Questions and Answers on a Minibinder for bS16

The target is small ribosomal subunit protein bS16.

Target sequence: MAVKIRLKRIGRHKHASYRIVVADSRSPRDGRFIQEIGIYQPVQEANTPALVRLDHEAAKKWLKVGAQPTDTVKNIFKKQGLYKEIREEKEEV

Starting binder sequence: GKKAIEMLMEEFTEEFDELEELDFKDREEIMRRIIVMKEMLEELKEMAEGDEKLSAEVQQLKFEFQVFIEEVEDEFEALEEKKQ

Predicted starting complex, target first:
Amino acid sequence: MAVKIRLKRIGRHKHASYRIVVADSRSPRDGRFIQEIGIYQPVQEANTPALVRLDHEAAKKWLKVGAQPTDTVKNIFKKQGLYKEIREEKEEV
Amino acid sequence: GKKAIEMLMEEFTEEFDELEELDFKDREEIMRRIIVMKEMLEELKEMAEGDEKLSAEVQQLKFEFQVFIEEVEDEFEALEEKKQ
């Protein structure tokens, strides 16, 4: 597996945000990535929802060609309904 | 008390910054530090029990560290693939 979808931290400890990026698995963790497909800001305060901006079409494209999301990214994709969208597209055939 | 947990959080974040700066050539050292820092997170979690704000801060650090560990695992996997 040569392509991963991972989070890239931005911001300070306890107040971080993340870029959702597609990268070659051999790239350094601070290296270049192929594409940025979203932003994730986890819950910053109790009872405040996480903020997610995700390019669903880009994410689905990369998943279809075998890109492997990390566990943290899989959770984001699940909460965004991405896997449901993929399943429903297959069933329409 | 709260002063003790805040001091341990600061120690954790300092260790985290140092770990992020290390060269990934020494897998054993990286993994050893990760184990120690996971233990620090468990202690922080116990110390924060019952305090909603402190517990949220510990969860933020835990998530940050999980993302870092995923990066470490990916990098070590890539190094093994290059040997093939």
């Amino acid at each position: 597996m040569a392509v991963k979808i991972r989070l890239k931290r931005i911001g300070r400890h306890k107040h971080a945000s993340y870029r959702i990026v597609v990268a070659d698995s051999r790239s350094p963790r601070d290296g270049r990535f192929i594409q940025e497909i979203g932003i994730y800001q986890p819950v910053q305060e109790a009872n405040t929802p996480a903020l997610v901006r995700l390019d669903h079409e880009a994410a689905k494209k990369w998943l279809k060609v075998g890109a492997q999301p990390t566990d943290t990214v899989k959770n984001i994709f699940k909460k965004q309904g991405l896997y449901k969208e993929i399943r429903e597209e297959k069933e329409e055939v | 008390g709260k002063k003790a947990i805040e001091m341990l959080m600061e120690e954790f974040t300092e260790e985290f910054d140092e770990l992020e700066e290390l060269d990934f050539k020494d897998r054993e050292e990286i993994m050893r530090r990760i184990i120690v820092m996971k233990e620090m997170l468990e202690e922080l979690k116990e110390m924060a029990e019952g305090d909603e704000k402190l517990s949220a801060e510990v969860q933020q650090l835990k998530f940050e560290f999980q993302v870092f560990i995923e990066e470490v695992e990916d990098e070590f996997e890539a190094l093994e693939e290059k040997k093939q």

All structures and outcomes here are computed, not measured: the effect of each sequence change is inferred from how a structure prediction model scores the interface.

Round 1. Q: Take the starting design as the baseline. How's binding affected by the swaps T13I/E70K?
A: Negatively, and by a wide margin, in the prediction. In the baseline, T13 on helix 1 packs against the target's H13, while E70 on helix 3 hydrogen-bonds to the target's T70 and T72. The altered complex isn't placed confidently, so its new contacts can't be read. Lysine reverses the charge at 70, which probably upsets that bonding, but the two swaps aren't separated. The baseline stays.

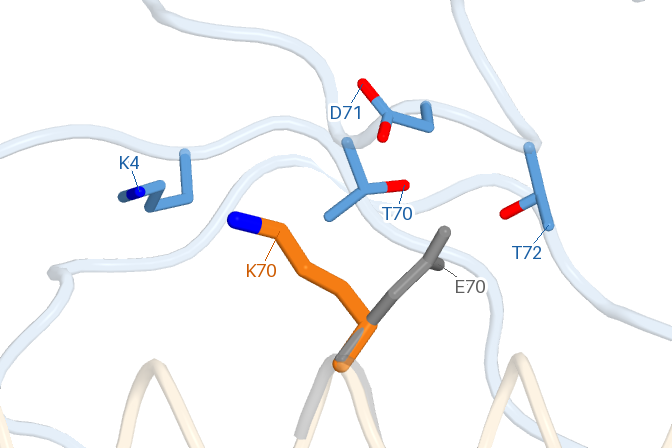
Close-up of E70K, laid onto the earlier design's pose, with the old side chain gray, the new one orange, and target residues K4, T70, D71 and T72 blue. The close-ups each come from a single predicted structure, whose polar contacts are dashed; the text follows the consensus of the predictions, so the two can differ.

Round 2. Q: Does E57I/F63P confer improved recognition of the target?
A: No, predicted recognition worsens greatly. Both positions are on helix 3. Baseline E57 forms a salt bridge with the target's K14, and F63 packs among the target's L7, Y18, Y40 and T72. The model settles on no reliable arrangement for the variant. A likely reason is that proline disrupts helices and also removes the aromatic ring, though isoleucine's loss of charge may contribute. The baseline is unchanged.

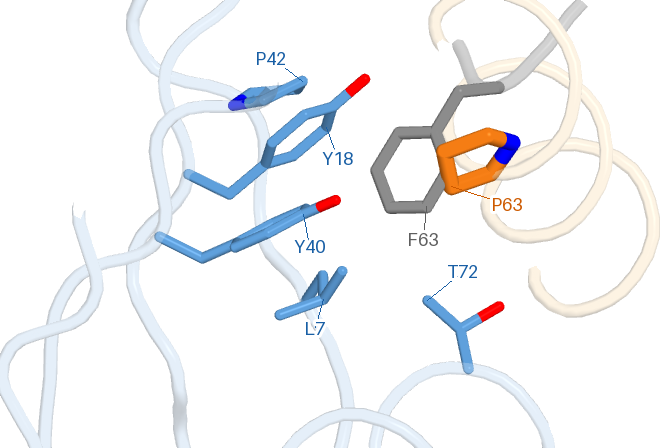
Close-up of F63P with target residues L7, Y18, Y40, P42 and T72.

Round 3. Q: Sort E77D/K82R into one of three bins: stronger binder, weaker binder, or no change.
A: No change, as far as the prediction can tell. Both residues are on helix 3. E77 only grazes the target's K4, and D77 loses even that. K82 packs on the target's R26, whereas R82's side chain hydrogen-bonds to R26's backbone. Each swap keeps its charge, which may be why so little shifts. The pair isn't carried forward.

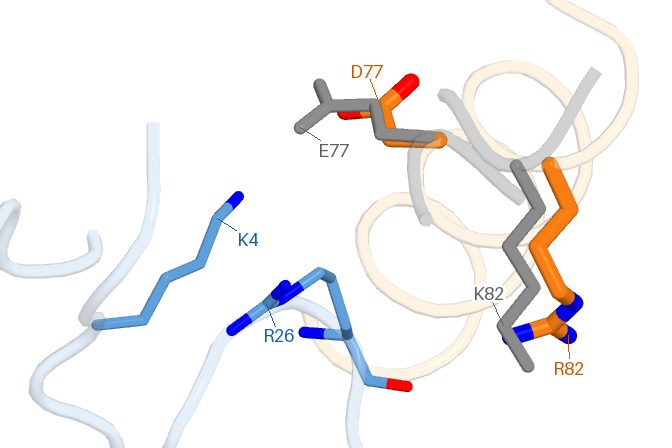
Close-up of K82R and E77D with target residues K4 and R26.

Round 4. Q: Could E20Q/V67T weaken the interaction with the target?
A: Yes, it likely weakens it, and severely. E20 on helix 1 makes a salt bridge with the target's R9, and its backbone hydrogen-bonds to the target's R29. V67 on helix 3 packs on the target's L7 and Y18. No trustworthy pose emerges for the variant. Glutamine lacks the charge for a salt bridge, and threonine is more polar than valine; either could plausibly hurt. The baseline holds.

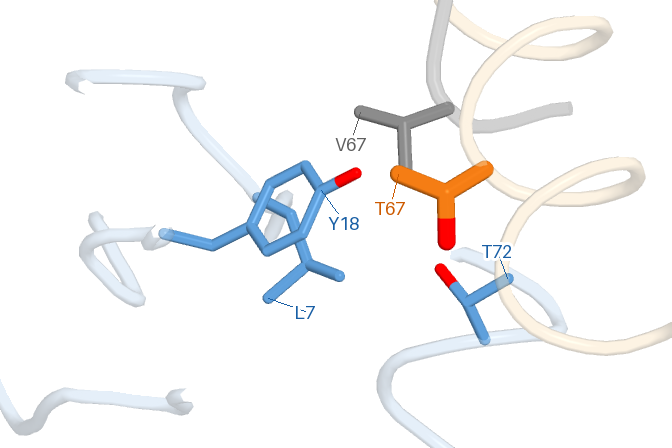
Close-up of V67T with target residues L7, Y18 and T72.

Round 5. Q: What's E64N/V67Y likely to do to binding?
A: Likely diminish it, by a large amount. On helix 3, baseline E64 packs on the target's R9, H13 and A16, and its side chain hydrogen-bonds to H13 and to K14's backbone. V67, on the same helix, packs on L7 and Y18. The variant's placement is too uncertain to compare contacts. Asparagine is shorter and uncharged, and tyrosine is much larger than valine, so both may fit poorly. Neither swap is kept.

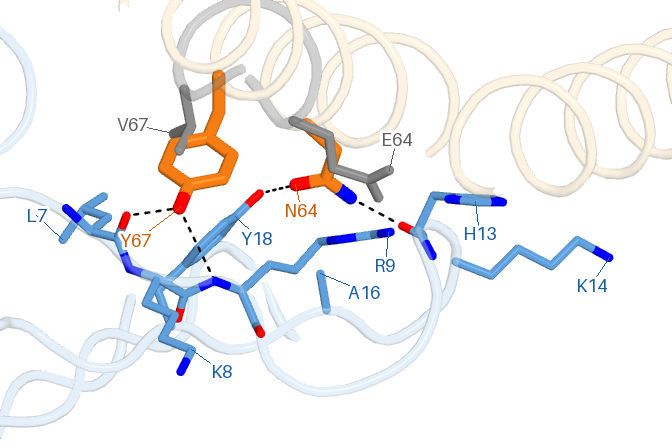
Close-up of E64N and V67Y with target residues L7, K8, R9, H13, K14, A16 and Y18.

Round 6. Q: How's binding affected by E57Q/E70D?
A: Negatively, with a large predicted loss. On helix 3, Q57 loses E57's salt bridge and only skims the target's K14. D70 still hydrogen-bonds to the target's T72 and packs on T70, but makes fewer contacts than E70 did. Elsewhere, A56 gains packing on the target's E45 and Q60 a hydrogen bond to Q44's backbone, while E64 loses its packing on R9. Aspartate's shorter reach may matter, but the swaps came together. The baseline remains.

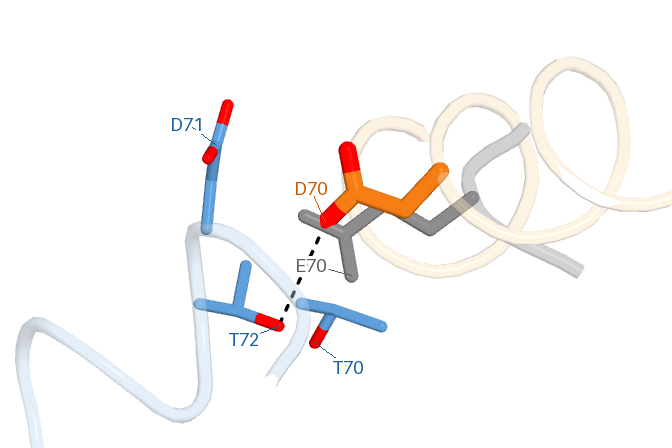
Close-up of E70D with target residues T70, D71 and T72.

Round 7. Q: Does T13H/E71A confer improved recognition of the target?
A: No, the prediction has recognition worsening sharply. H13 on the binder's helix 1 loses the steady contact that T13 has with the target's own H13. On helix 3, A71 still packs on the target's R29, as E71 did. E57 and L61 both lose contact with the target's K14. Histidine's extra bulk may disturb the helix 1 contact, but the contacts don't show why K14 is lost. The baseline stands.

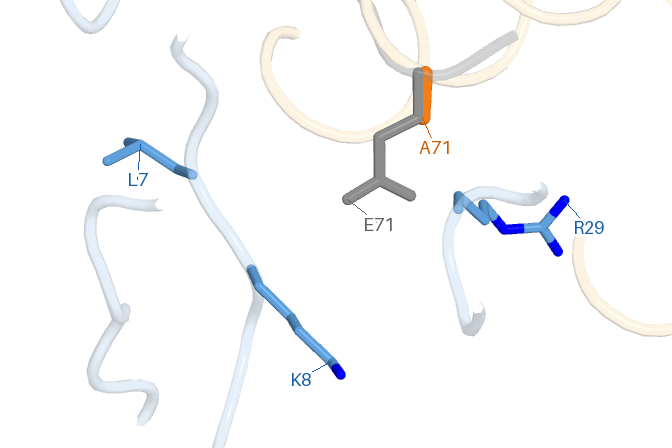
Close-up of E71A with target residues L7, K8 and R29.

Round 8. Q: Sort E70K/E71D into one of three bins: stronger binder, weaker binder, or no change.
A: Weaker binder, by a large predicted margin. These neighbors are on helix 3, where E70 bonds to the target's T70 and T72 and E71 packs on R29. The variant has no dependable pose. E71D keeps its negative charge, so the charge reversal at 70 is the more suspect change, though this pair can't prove it. The baseline carries on as before.

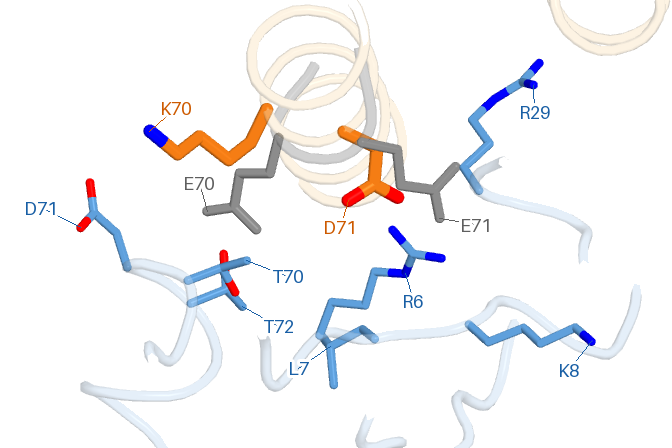
Close-up of E70K and E71D with target residues R6, L7, K8, R29, T70, D71 and T72.

Round 9. Q: Could A56I/Q66V weaken the interaction with the target?
A: Unlikely; it should strengthen it. Both positions are on helix 3. A56 has no steady target contact, but I56 packs on the target's Q44, E45 and A46. V66 merely brushes T72, where Q66 packed, and F63 gains packing on P42. Isoleucine's larger nonpolar side chain probably helps by covering more of the target, though Q66V isn't tested separately. Both swaps join the baseline.

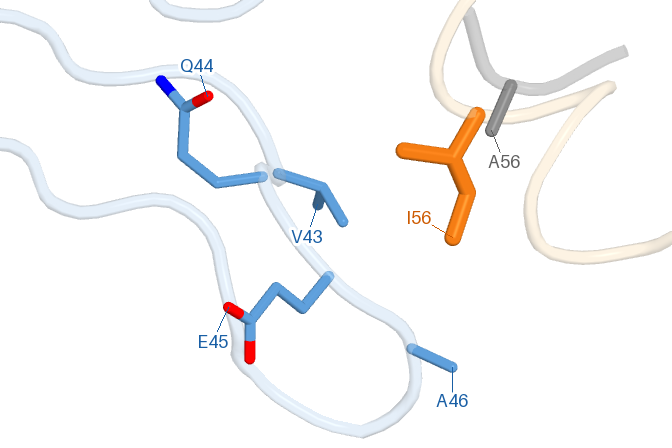
Close-up of A56I with target residues V43, Q44, E45 and A46.

Round 10. Q: What's F16Y/E57F likely to do to binding, starting from the new baseline?
A: Likely diminish it, plainly though not drastically. On helix 1, Y16 still packs on the target's H13, as F16 did. On helix 3, F57 loses E57's contact with the target's K14, and E71's salt bridge with R29 also disappears. Phenylalanine has no charge to offer a lysine, which may explain part of the loss. The swaps are dropped.

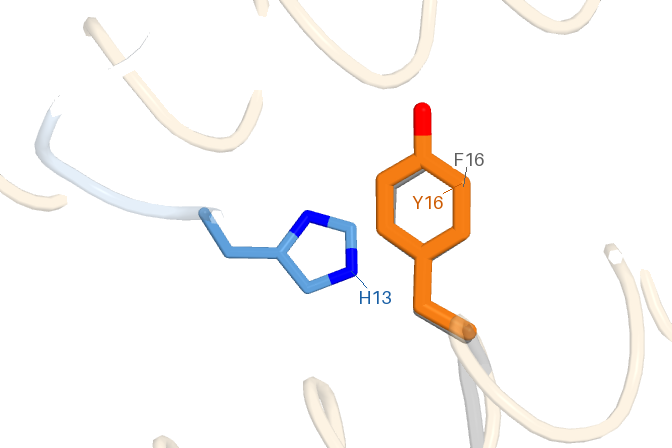
Close-up of F16Y with target residue H13.

Round 11. Q: How's binding affected by L61M/E70D?
A: Negatively, and heavily, by prediction. Both swaps are on helix 3. M61 loses L61's packing on the target's K14. D70 packs on T70 but loses the hydrogen bonds E70 made to the target's T70, T72 and the backbone of D71 and T72. E64 gains a salt bridge with R9 but loses A16, and Q60 no longer packs on K14. Aspartate is probably too short here, though L61M may share the blame. The baseline is kept.

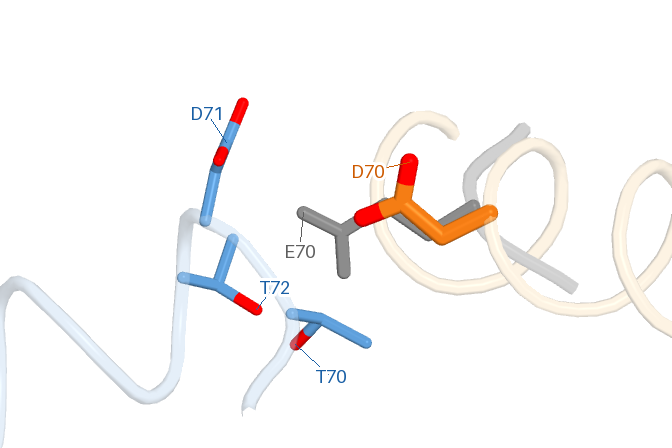
Close-up of E70D with target residues T70, D71 and T72.

Round 12. Q: Does M9L/I69L confer improved recognition of the target?
A: No, predicted recognition worsens, by a moderate amount. M9 on helix 1 barely meets the target's K14, and I69 on helix 3 has no steady target contact; neither replacement has one either. The losses are elsewhere: E20's backbone bond to R29, E70's bond to D71's backbone, and E71's packing on R29. The effect may be indirect, through small shifts in the binder, but the contacts don't settle it. The baseline stays put.

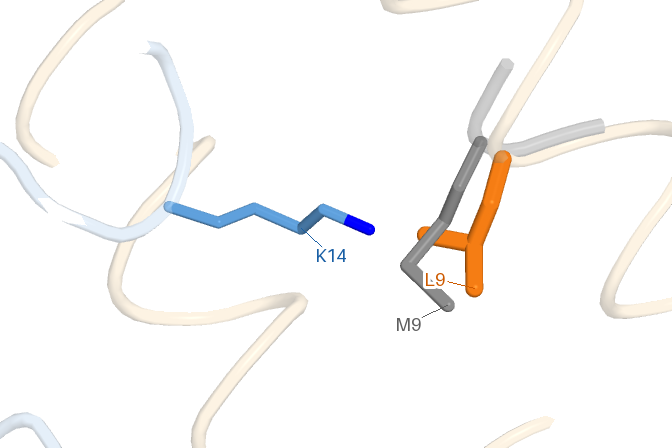
Close-up of M9L with target residue K14.

Round 13. Q: Sort F16M/E70G into one of three bins: stronger binder, weaker binder, or no change.
A: Weaker binder, by a clear predicted step. On helix 1, M16 still packs on the target's H13. On helix 3, G70 loses all of E70's steady contacts, as glycine has no side chain to make them. E71 also loses R29, and D74 its salt bridge with R6, while D17 gains packing on H13 and L22 a backbone hydrogen bond to R29. The contacts don't explain why this costs less than the E70D rounds. Neither swap is adopted.

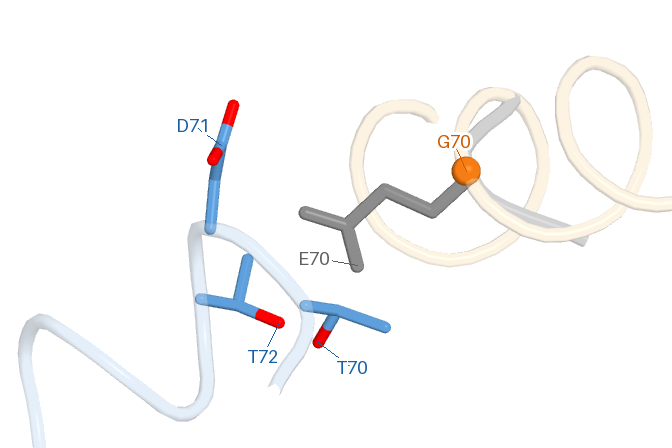
Close-up of E70G with target residues T70, D71 and T72.

Round 14. Q: Could E71R/E75V weaken the interaction with the target?
A: Unlikely; it should stay similar. Both are on helix 3. E71 gives up its salt bridge with the target's R29; R71 sits near the like-charged R6, but its side chain hydrogen-bonds to P28's backbone. E75's side-chain bond to R29's backbone gives way to V75 packing on P28. The gains and losses may roughly cancel. The baseline isn't replaced.

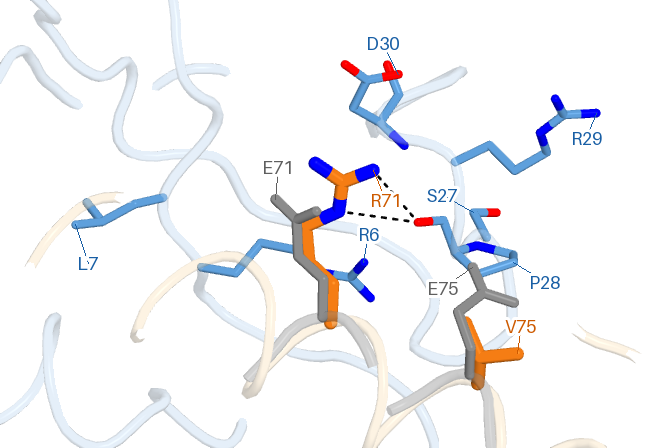
Close-up of E71R and E75V with target residues R6, L7, S27, P28, R29 and D30.

Round 15. Q: What's D17Y/F63W likely to do to binding?
A: Likely diminish it, by a large margin. On helix 1, Y17 packs on the target's H13, where D17 formed a hydrogen bond. On helix 3, W63 keeps F63's contacts with L7, Y18, Y40 and T72 but loses P42, and E57 loses K14. Tryptophan may be too large for this site, though the surviving contacts don't account for so big a drop. The baseline is retained.

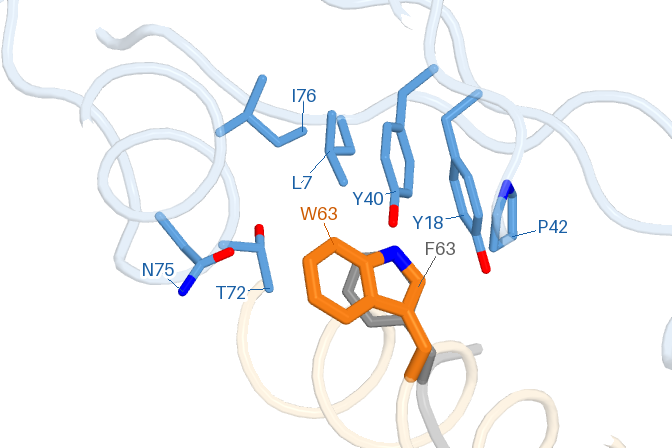
Close-up of F63W with target residues L7, Y18, Y40, P42, T72, N75 and I76.

Round 16. Q: How's binding affected by Q59E/Q60N?
A: Positively, according to the prediction. Both are on helix 3. E59, like Q59, has no steady target contact. N60 keeps Q60's packing on the target's K14 and its side-chain bond to V43's backbone, and adds one to K14's backbone. E57 gains H15, L61 gains H13 and E75 gains P28, while F63 loses P42. Asparagine's shorter polar side chain may suit this spot better, but Q59E's share is unknown. Both swaps enter the baseline.

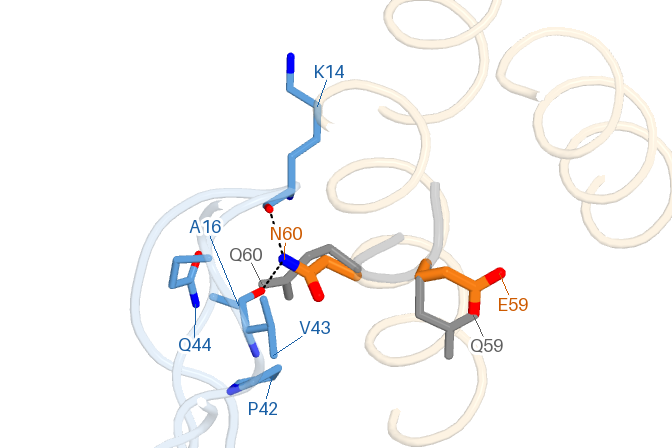
Close-up of Q60N and Q59E with target residues K14, A16, P42, V43 and Q44.

The best design overall carries A56I/Q66V/Q59E/Q60N and is predicted to bind far better than the start.

Final binder sequence: GKKAIEMLMEEFTEEFDELEELDFKDREEIMRRIIVMKEMLEELKEMAEGDEKLSIEVENLKFEFVVFIEEVEDEFEALEEKKQ

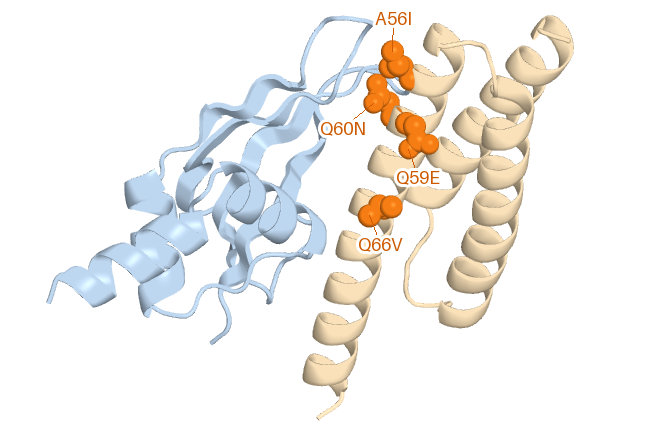
The whole final complex, with the target pale blue, the binder pale orange, and the side chains that differ from the start shown as orange spheres.

What does bS16 want from a binder? The predictions favor a helix 3 with a nonpolar core: phenylalanine at 63 and valine at 67, facing the target's L7 and Y18. Proline or tryptophan at 63, and threonine or tyrosine at 67, all appear in rounds that fall far, though always with a partner swap.

Around that core, they favor acidic side chains. E20 and E64 lie by the target's R9, and D74, never varied, pairs with K4 and R6. E70 looks most demanding: lysine, aspartate and glycine there all accompany losses, so keeping glutamate is the safer choice.

Farther along helix 3, a larger nonpolar residue at 56 and asparagine at 60 are favored, each with its partner's share unresolved. E57 is best left alone, as its replacements appear only in losing rounds. On helix 1, the same caution applies to T13 and F16.

Some places look tolerant: E77D/K82R and E71R/E75V change little. Finally, M9L/I69L warns that even residues with little target contact can matter.